The surface this binder covers is a mixed one: an acidic loop region next to an exposed tryptophan, a strip of strand, and the greasy face of a helix. It belongs to a DUF3846 domain-containing protein from Faecalibacillus, and the binder is a nanobody. The structures and the outcomes described here were all computed, and no binding has been measured.

Target sequence: MKILIKHPETKPEELEILKLDLQNLSALLECWDIEVIKRPPFDELDIIILADGDGKLRDKQYNFEMWHGGIDKTVLVGTVLFVGINKQDQWIGLSNEQINFVKESFK
Starting nanobody sequence: QVQLQESGGGLVQPGGSLRLSCAASGSISGYDNVGWYRQAPGKQREPVAISITGRYTLYAEPVKGRFTISRDNAQNKVYLQMNSLKPEDTAVYYCWLRNRALGEESWGQGTQVTVSS

Computed backbone of the complex, before any changes:
């Protein structure tokens, strides 16, 4: 399945993975405590963000911020993943349309 | 911050089953993530199973399909049902709770699981 990985100071990159299991995700995110971010604008297109839940406490590098309207924003640090979600709240690969939306968001 | 105590470990034959229980000293309903980790002799502690926000469950690949994590907020307990046990599952198993909003986490003291061939 295809997902997107975004490191600090880089554009989102396509990553082909076999499985969304705990070992693979923990290795990619460099953490054990995975945070799920399901907020606008990405959640409106069935896209969630996975991040290090302790990244700020571990002083990881600033990546980007995500606006939710008005003054409401989320600041993300360290490496993040963009993953698709279905109606059953299962984590799945991204469609081409979802990949394009994420990539356009970081032009 | 709650205190955690694991139980249900022991010696079991390959192919056997165990149910680990983690009792919390207080309410666990405010904890977003619950999990089980394990540490084999001479190895680093590794995640086994994590339940995220009560909606998402992740398993380490070697245990997928054999282990099931669950929680009981009413009894303030977390469980790990372990089926089809293998010698490779021999480790100390730790339960773990995380409240990300408050920056709180708790670890249990561990329970030994030994699967002898």
């Amino acid at each position: 399945m295809k997902i997107l990985i975004k490191h600090p100071e880089t554009k989102p990159e396509e990553l082909e993975i076999l499985k969304l299991d705990l070992q693979n995700l923990s290795a990619l995110l460099e953490c054990w405590d995975i945070e799920v971010i399901k907020r606008p604008p990405f959640d409106e297109l069935d896209i969630i963000i996975l991040a290090d839940g302790d990244g700020k406490l571990r002083d990881k590098q600033y990546n980007f911020e995500m606006w939710h309207g008005g003054i409401d924003k989320t600041v993300l640090v360290g490496t993040v993943l963009f993953v698709g979600i279905n109606k059953q709240d299962q984590w799945i690969g991204l469609s081409n349309e979802q990949i394009n939306f994420v990539k356009e968001s970081f032009k | 911050q709650v205190q955690l105590q694991e139980s249900g470990g022991g010696l079991v034959q390959p192919g056997g089953s165990l149910r680990l229980s983690c009792a919390a000293s207080g309410s666990i309903s405010g904890y977003d993530n619950v999990g089980w980790y394990r540490q084999a002799p001479g190895k680093q502690r590794e995640p086994v199973a994590i339940s995220i926000t009560g909606r998402y469950t992740l398993y380490a690949e070697p245990v997928k399909g054999r282990f099931t994590i669950s929680r009981d907020n009413a009894q303030n307990k977390v469980y790990l049902q372990m089926n089809s046990l293998k010698p490779e599952d021999t480790a100390v198993y730790y339960c773990w709770l995380r409240n990300r909003a408050l920056g709180e986490e708790s670890w249990g003291q561990g329970t030994q699981v030994t699967v002898s061939s």

Residues are numbered sequentially along each chain. On the target, D33, D54 and E35 supply negative charge, with G53 beside D54. W32, L22 and I34 offer hydrophobic surface, and a second strand contributes D89 and W91. In the starting model, the nanobody's CDR1 residue N33 hydrogen-bonded to target D33 and to the backbone of I34. Its framework residues Y37 and P47 rested against W32. From CDR2, I50 and L58 met L22, I52 met I34, Y56 lay against W91, and R55 formed a salt bridge with D89 while sitting uncomfortably near K38, another positive charge. CDR3 brought W96, R98 and R100 to the acidic patch.

The first round tried W96R in CDR3, and it ranked far better than the starting design, so it was carried forward. The binder's W96 had lain against target D33; R96 instead formed salt bridges with D33 and D54. A positive side chain probably suits this acidic patch better than a neutral aromatic one.

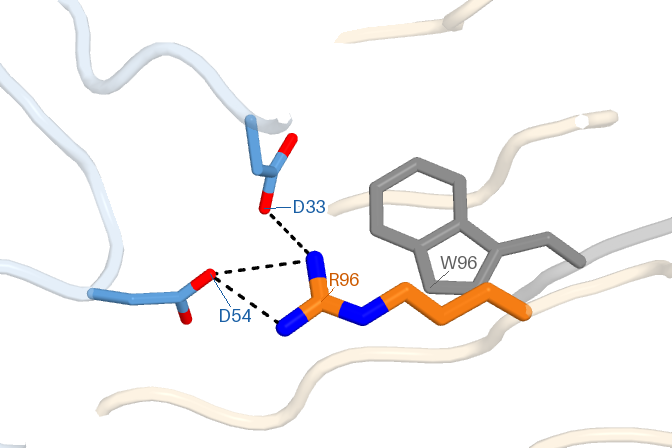
Close-up of W96R near target residues D33 and D54, with the old side chain gray, the new one orange and the target's residues blue. In every panel, a dashed line is a polar contact in that particular model; a bond that most other predictions lack is treated as absent in the text.

The next round took the same CDR3 position to histidine, R96H, which ranked worse than the best design so far and was dropped. R96 had bridged both D33 and D54, whereas H96 only grazed D33. Histidine is smaller and often uncharged, which may be why it was a poor replacement, even though the binder's R98 picked up a salt bridge with D33.

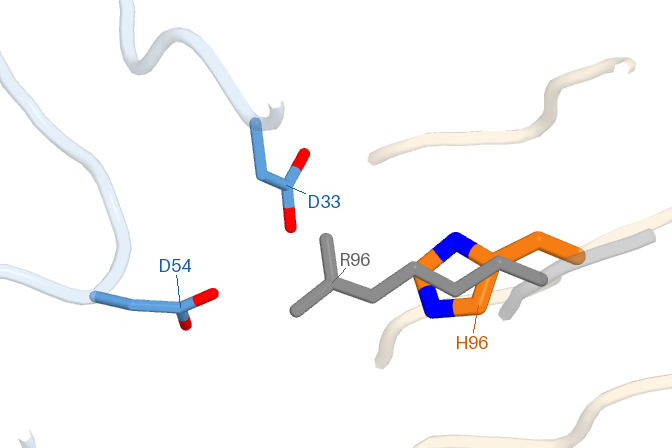
Close-up of R96H with target residues D33 and D54.

I50V, in CDR2, was computed to be unfavorable, and the best design so far stayed in place. I50 had touched both L22 and I34 on the target; V50 kept L22 but lost I34. The shorter side chain probably fills this hydrophobic spot less well.

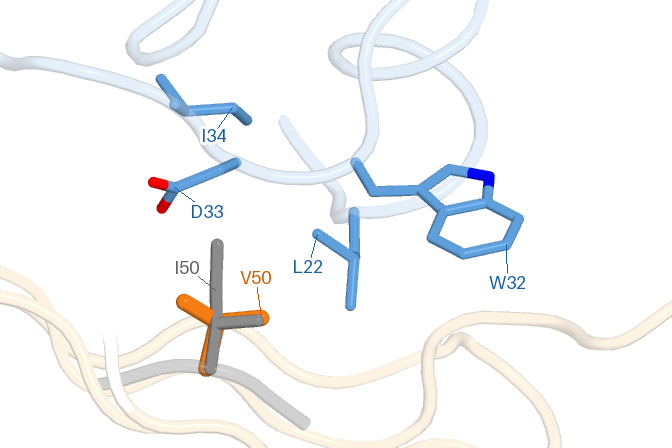
Close-up of I50V with target residues L22, W32, D33 and I34.

R100H, in CDR3, ranked better and became the best design so far. Before the edit, R100 rested on the target's E35 and G53. H100 kept both neighbors and added a hydrogen bond to D33. A compact polar ring may serve here better than a long charged chain, although R96 gave up its salt bridge with D33 in the same model and kept the one with D54.

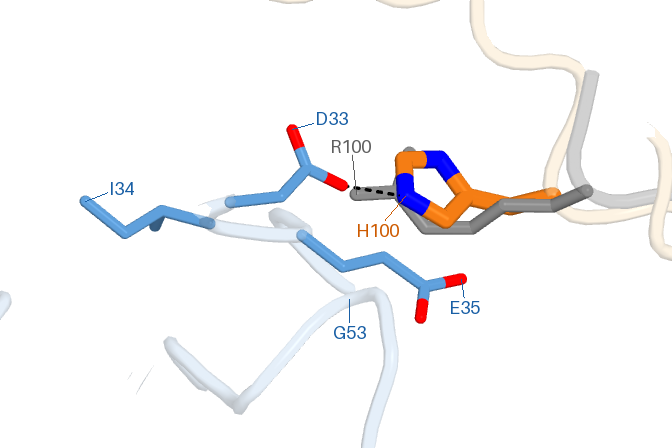
Close-up of R100H with target residues D33, I34, E35 and G53.

L58I/R96N paired a CDR2 edit with a CDR3 edit, and the double change ranked far worse, so neither was kept. I58 held the old contacts with L22, L25 and W91 and gained D21. N96, by contrast, had no lasting contact with the target where R96 had bridged D54. Losing that positive charge is a likely part of the damage, but the round cannot separate the two edits.

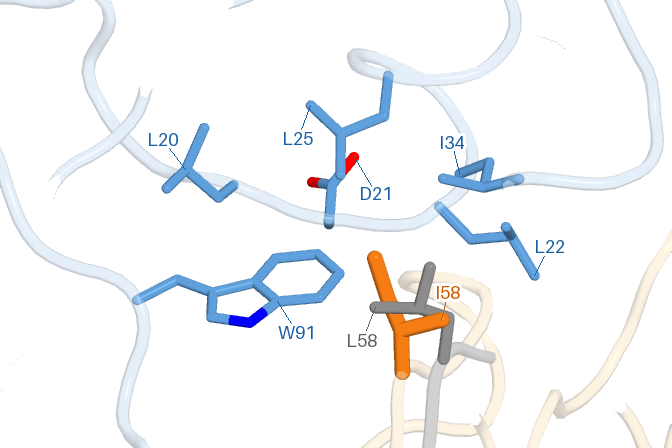
Close-up of L58I with target residues L20, D21, L22, L25, I34 and W91.

I50D returned to CDR2 and was expected to hurt, so the best design so far was unchanged. I50 had been lightly placed beside L22, W32 and D33. D50 put a negative charge close to the target's own negative D33, and repulsion between them is the likely problem. R96 regained its salt bridge with D33, yet this did not rescue the ranking.

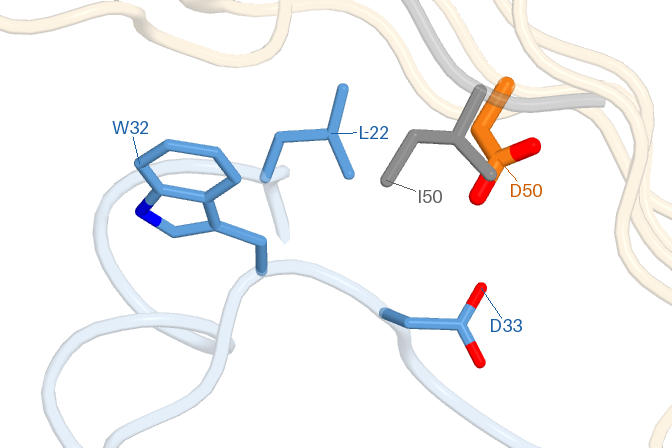
Close-up of I50D with target residues L22, W32 and D33.

R55K/L58I, both in CDR2, ranked worse than the best design so far and went no further. K55 preserved the salt bridge with target D89, though it also sat near the positively charged K38. I58 again kept L22, L25 and W91 and added D21. The contacts do not explain the drop, and the round alone cannot say which edit caused it.

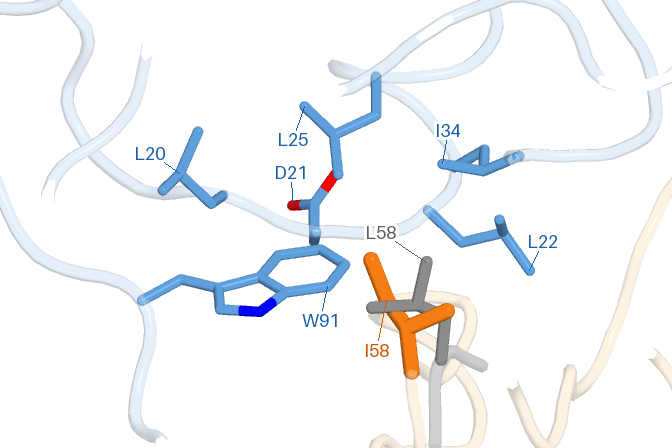
Close-up of L58I with target residues L20, D21, L22, L25, I34 and W91.

R55K/Y59D kept the lysine but combined it with a different CDR2 neighbor, and it ranked level with the best design so far, which was retained. K55 still bridged D89. Y59 had been only loosely near L22 and Q23, and D59 was no closer to L22. Swapping one positive side chain for another probably preserved what mattered at position 55.

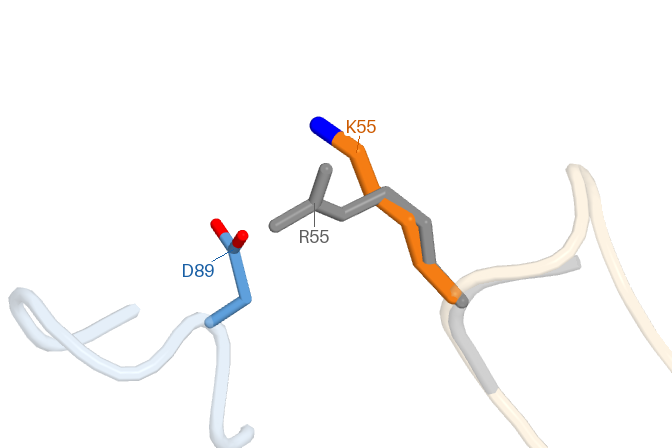
Close-up of R55K with target residue D89.

I50L/G103N joined a CDR2 edit to one in CDR3; together they were computed to be favorable and were carried forward. L50 settled against target L22, which I50 had scarcely reached. N103 rested on L57, where G103 had made only slight contact. Having a side chain at all may help position 103 reach the target, but the gain belongs to the pair.

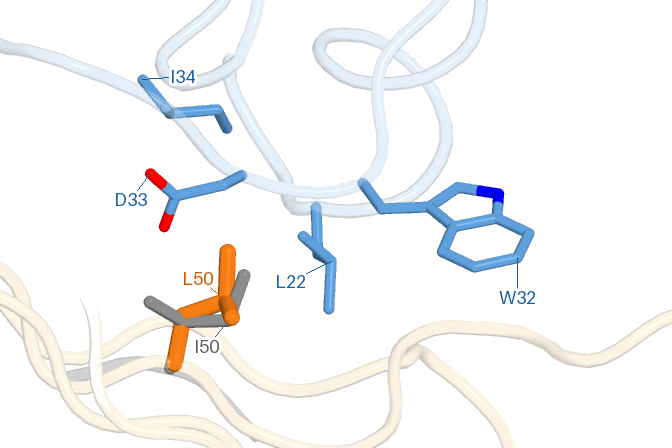
Close-up of I50L with target residues L22, W32, D33 and I34.

I52V/L58I, two trims of shape in CDR2, ranked far worse, leaving the best design so far as it was. I52 had covered I34 and V36, and V52 kept only V36, as might be expected of a shorter side chain. I58 lost W91 while gaining D21 and L25. The binder's Y56 also lost a hydrogen bond to D89. The edits' separate shares remain unknown.

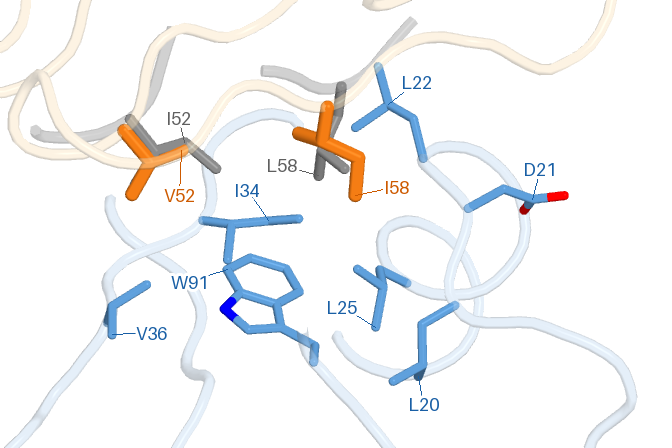
Close-up of L58I and I52V with target residues L20, D21, L22, L25, I34, V36 and W91.

T53D/L58K changed two CDR2 residues, ranked better, and became the best design so far. T53 had no lasting contact with the target; D53 formed a salt bridge with K38 and touched V36. L58 had leaned on L22 and W91, while K58 kept L22, reached W32, and hydrogen-bonded to S26 and to the backbone of W32. Opposite charges at D53 and K38 plausibly helped, but credit stays shared.

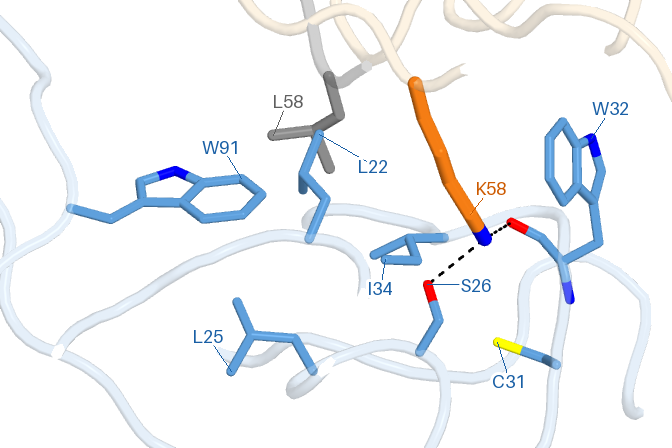
Close-up of L58K with target residues L22, L25, S26, C31, W32, I34 and W91.

Y56W/T57I, also in CDR2, was computed to be neither better nor worse, and it was not adopted. Y56 had rested on W91 and hydrogen-bonded to its backbone. W56 spread over V36, I85, D89 and W91, with a hydrogen bond to the backbone of D89. I57, like T57, made little contact with L22. Meanwhile D53 lost its salt bridge with K38, so gains and losses may have offset each other.

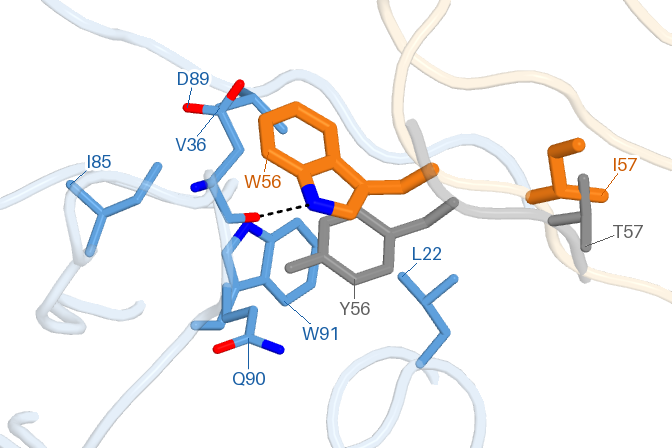
Close-up of Y56W and T57I with target residues L22, V36, I85, D89, Q90 and W91.

R98K, in CDR3, ranked far worse, and the best design so far held. R98 had bridged D54, hydrogen-bonded to the backbone of G53 and covered L57; K98 kept none of these. Both side chains are positive, so charge alone is evidently not enough in the model. Arginine's larger head group, with more hydrogen-bonding capacity, probably matters. The binder's N33 also lost its hydrogen bond to D33.

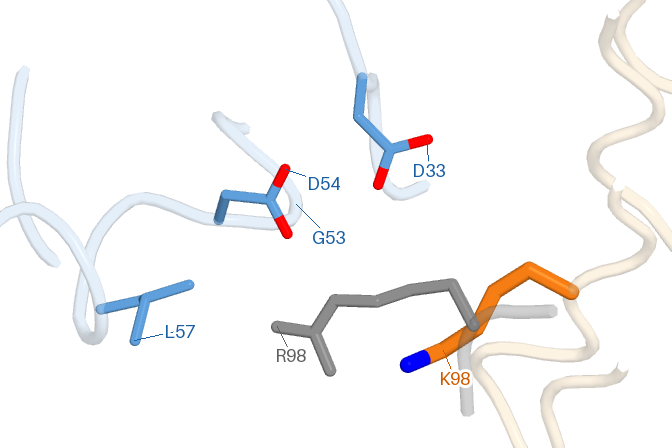
Close-up of R98K with target residues D33, G53, D54 and L57.

T57M, in CDR2, ranked about the same as the best design so far and was set aside. T57 had only brushed L22, and M57 did no more. Even a longer hydrophobic side chain found little to hold, which probably accounts for the flat result.

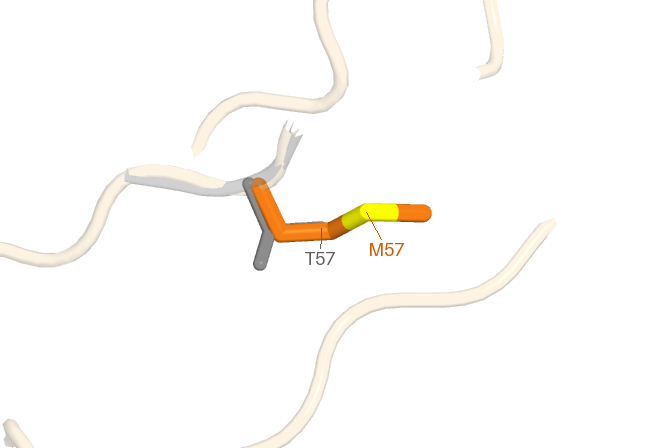
Close-up of T57M, with no target residue close enough to be drawn.

R55N/H100T, spanning CDR2 and CDR3, was expected to hurt badly, and neither edit was retained. N55 stayed only faintly in touch with D89, where R55 had rested. T100 kept E35 but lost G53 and the hydrogen bonds H100 had made to D33 and to the backbone of G53. Both new side chains are smaller and uncharged, which may explain the lost reach, but the blame cannot be divided.

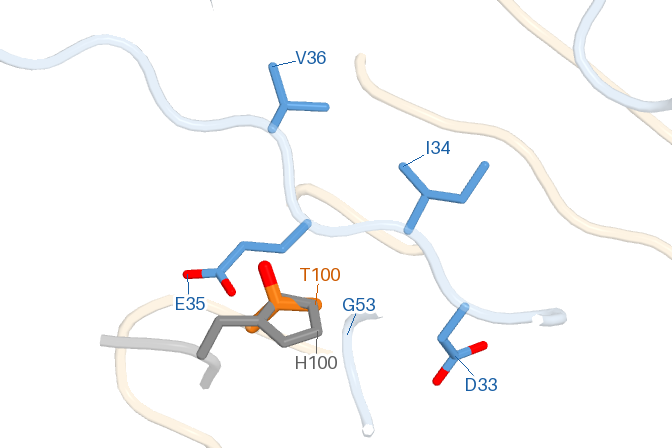
Close-up of H100T with target residues D33, I34, E35, V36 and G53.

L50I put isoleucine back at the CDR2 position, and the result ranked level with the best design so far, which was kept. Both L50 and I50 sat against W32 and D33. The two side chains are about equal in size and greasiness, so a tie is unsurprising.

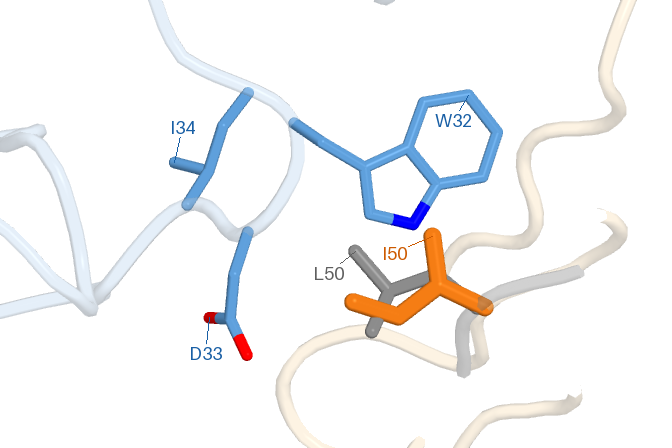
Close-up of L50I with target residues W32, D33 and I34.

The best design overall is therefore the one reached with T53D/L58K, which also carries W96R, R100H, I50L and G103N. It ranked far better than the starting design, and its interface is predicted with confidence.

Final nanobody sequence: QVQLQESGGGLVQPGGSLRLSCAASGSISGYDNVGWYRQAPGKQREPVALSIDGRYTKYAEPVKGRFTISRDNAQNKVYLQMNSLKPEDTAVYYCRLRNHALNEESWGQGTQVTVSS

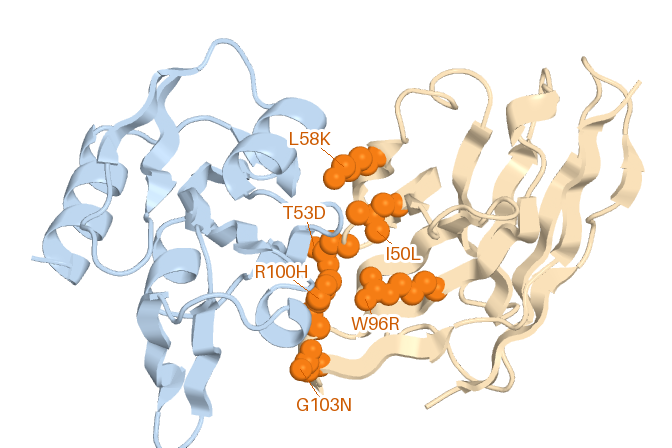
The whole final complex, with the target pale blue, the binder pale orange, and the side chains that differ from the start shown as orange spheres.

What the predictions favor, above all, is an arginine-rich CDR3 against the target's D33 and D54. Position 96 wants arginine: tryptophan and histidine both ranked worse there, and asparagine fell far behind in a paired edit. Position 98 also wants arginine, since even lysine was expected to hurt badly. Position 100 favors histidine over arginine, while threonine looks risky, though it was tried only alongside R55N.

In CDR2, position 50 needs a mid-sized hydrophobic side chain. Leucine and isoleucine were interchangeable in the later design, valine seemed too short, and aspartate was disfavored beside D33. At position 58, lysine looks promising near S26 and W32, but it arrived with D53, whose own pairing with K38 is appealing yet unproven. Isoleucine at 58 is best avoided, with the caution that each unfavorable test included another edit. Position 55 seems to accept either arginine or lysine near D89. Position 56 appears to tolerate tyrosine or tryptophan against W91, and position 57 offers little to gain. N103 may help by reaching L57, but it was never tested alone. N33, Y37 and P47 held contacts in the final model and were never varied, so their importance is still an open question.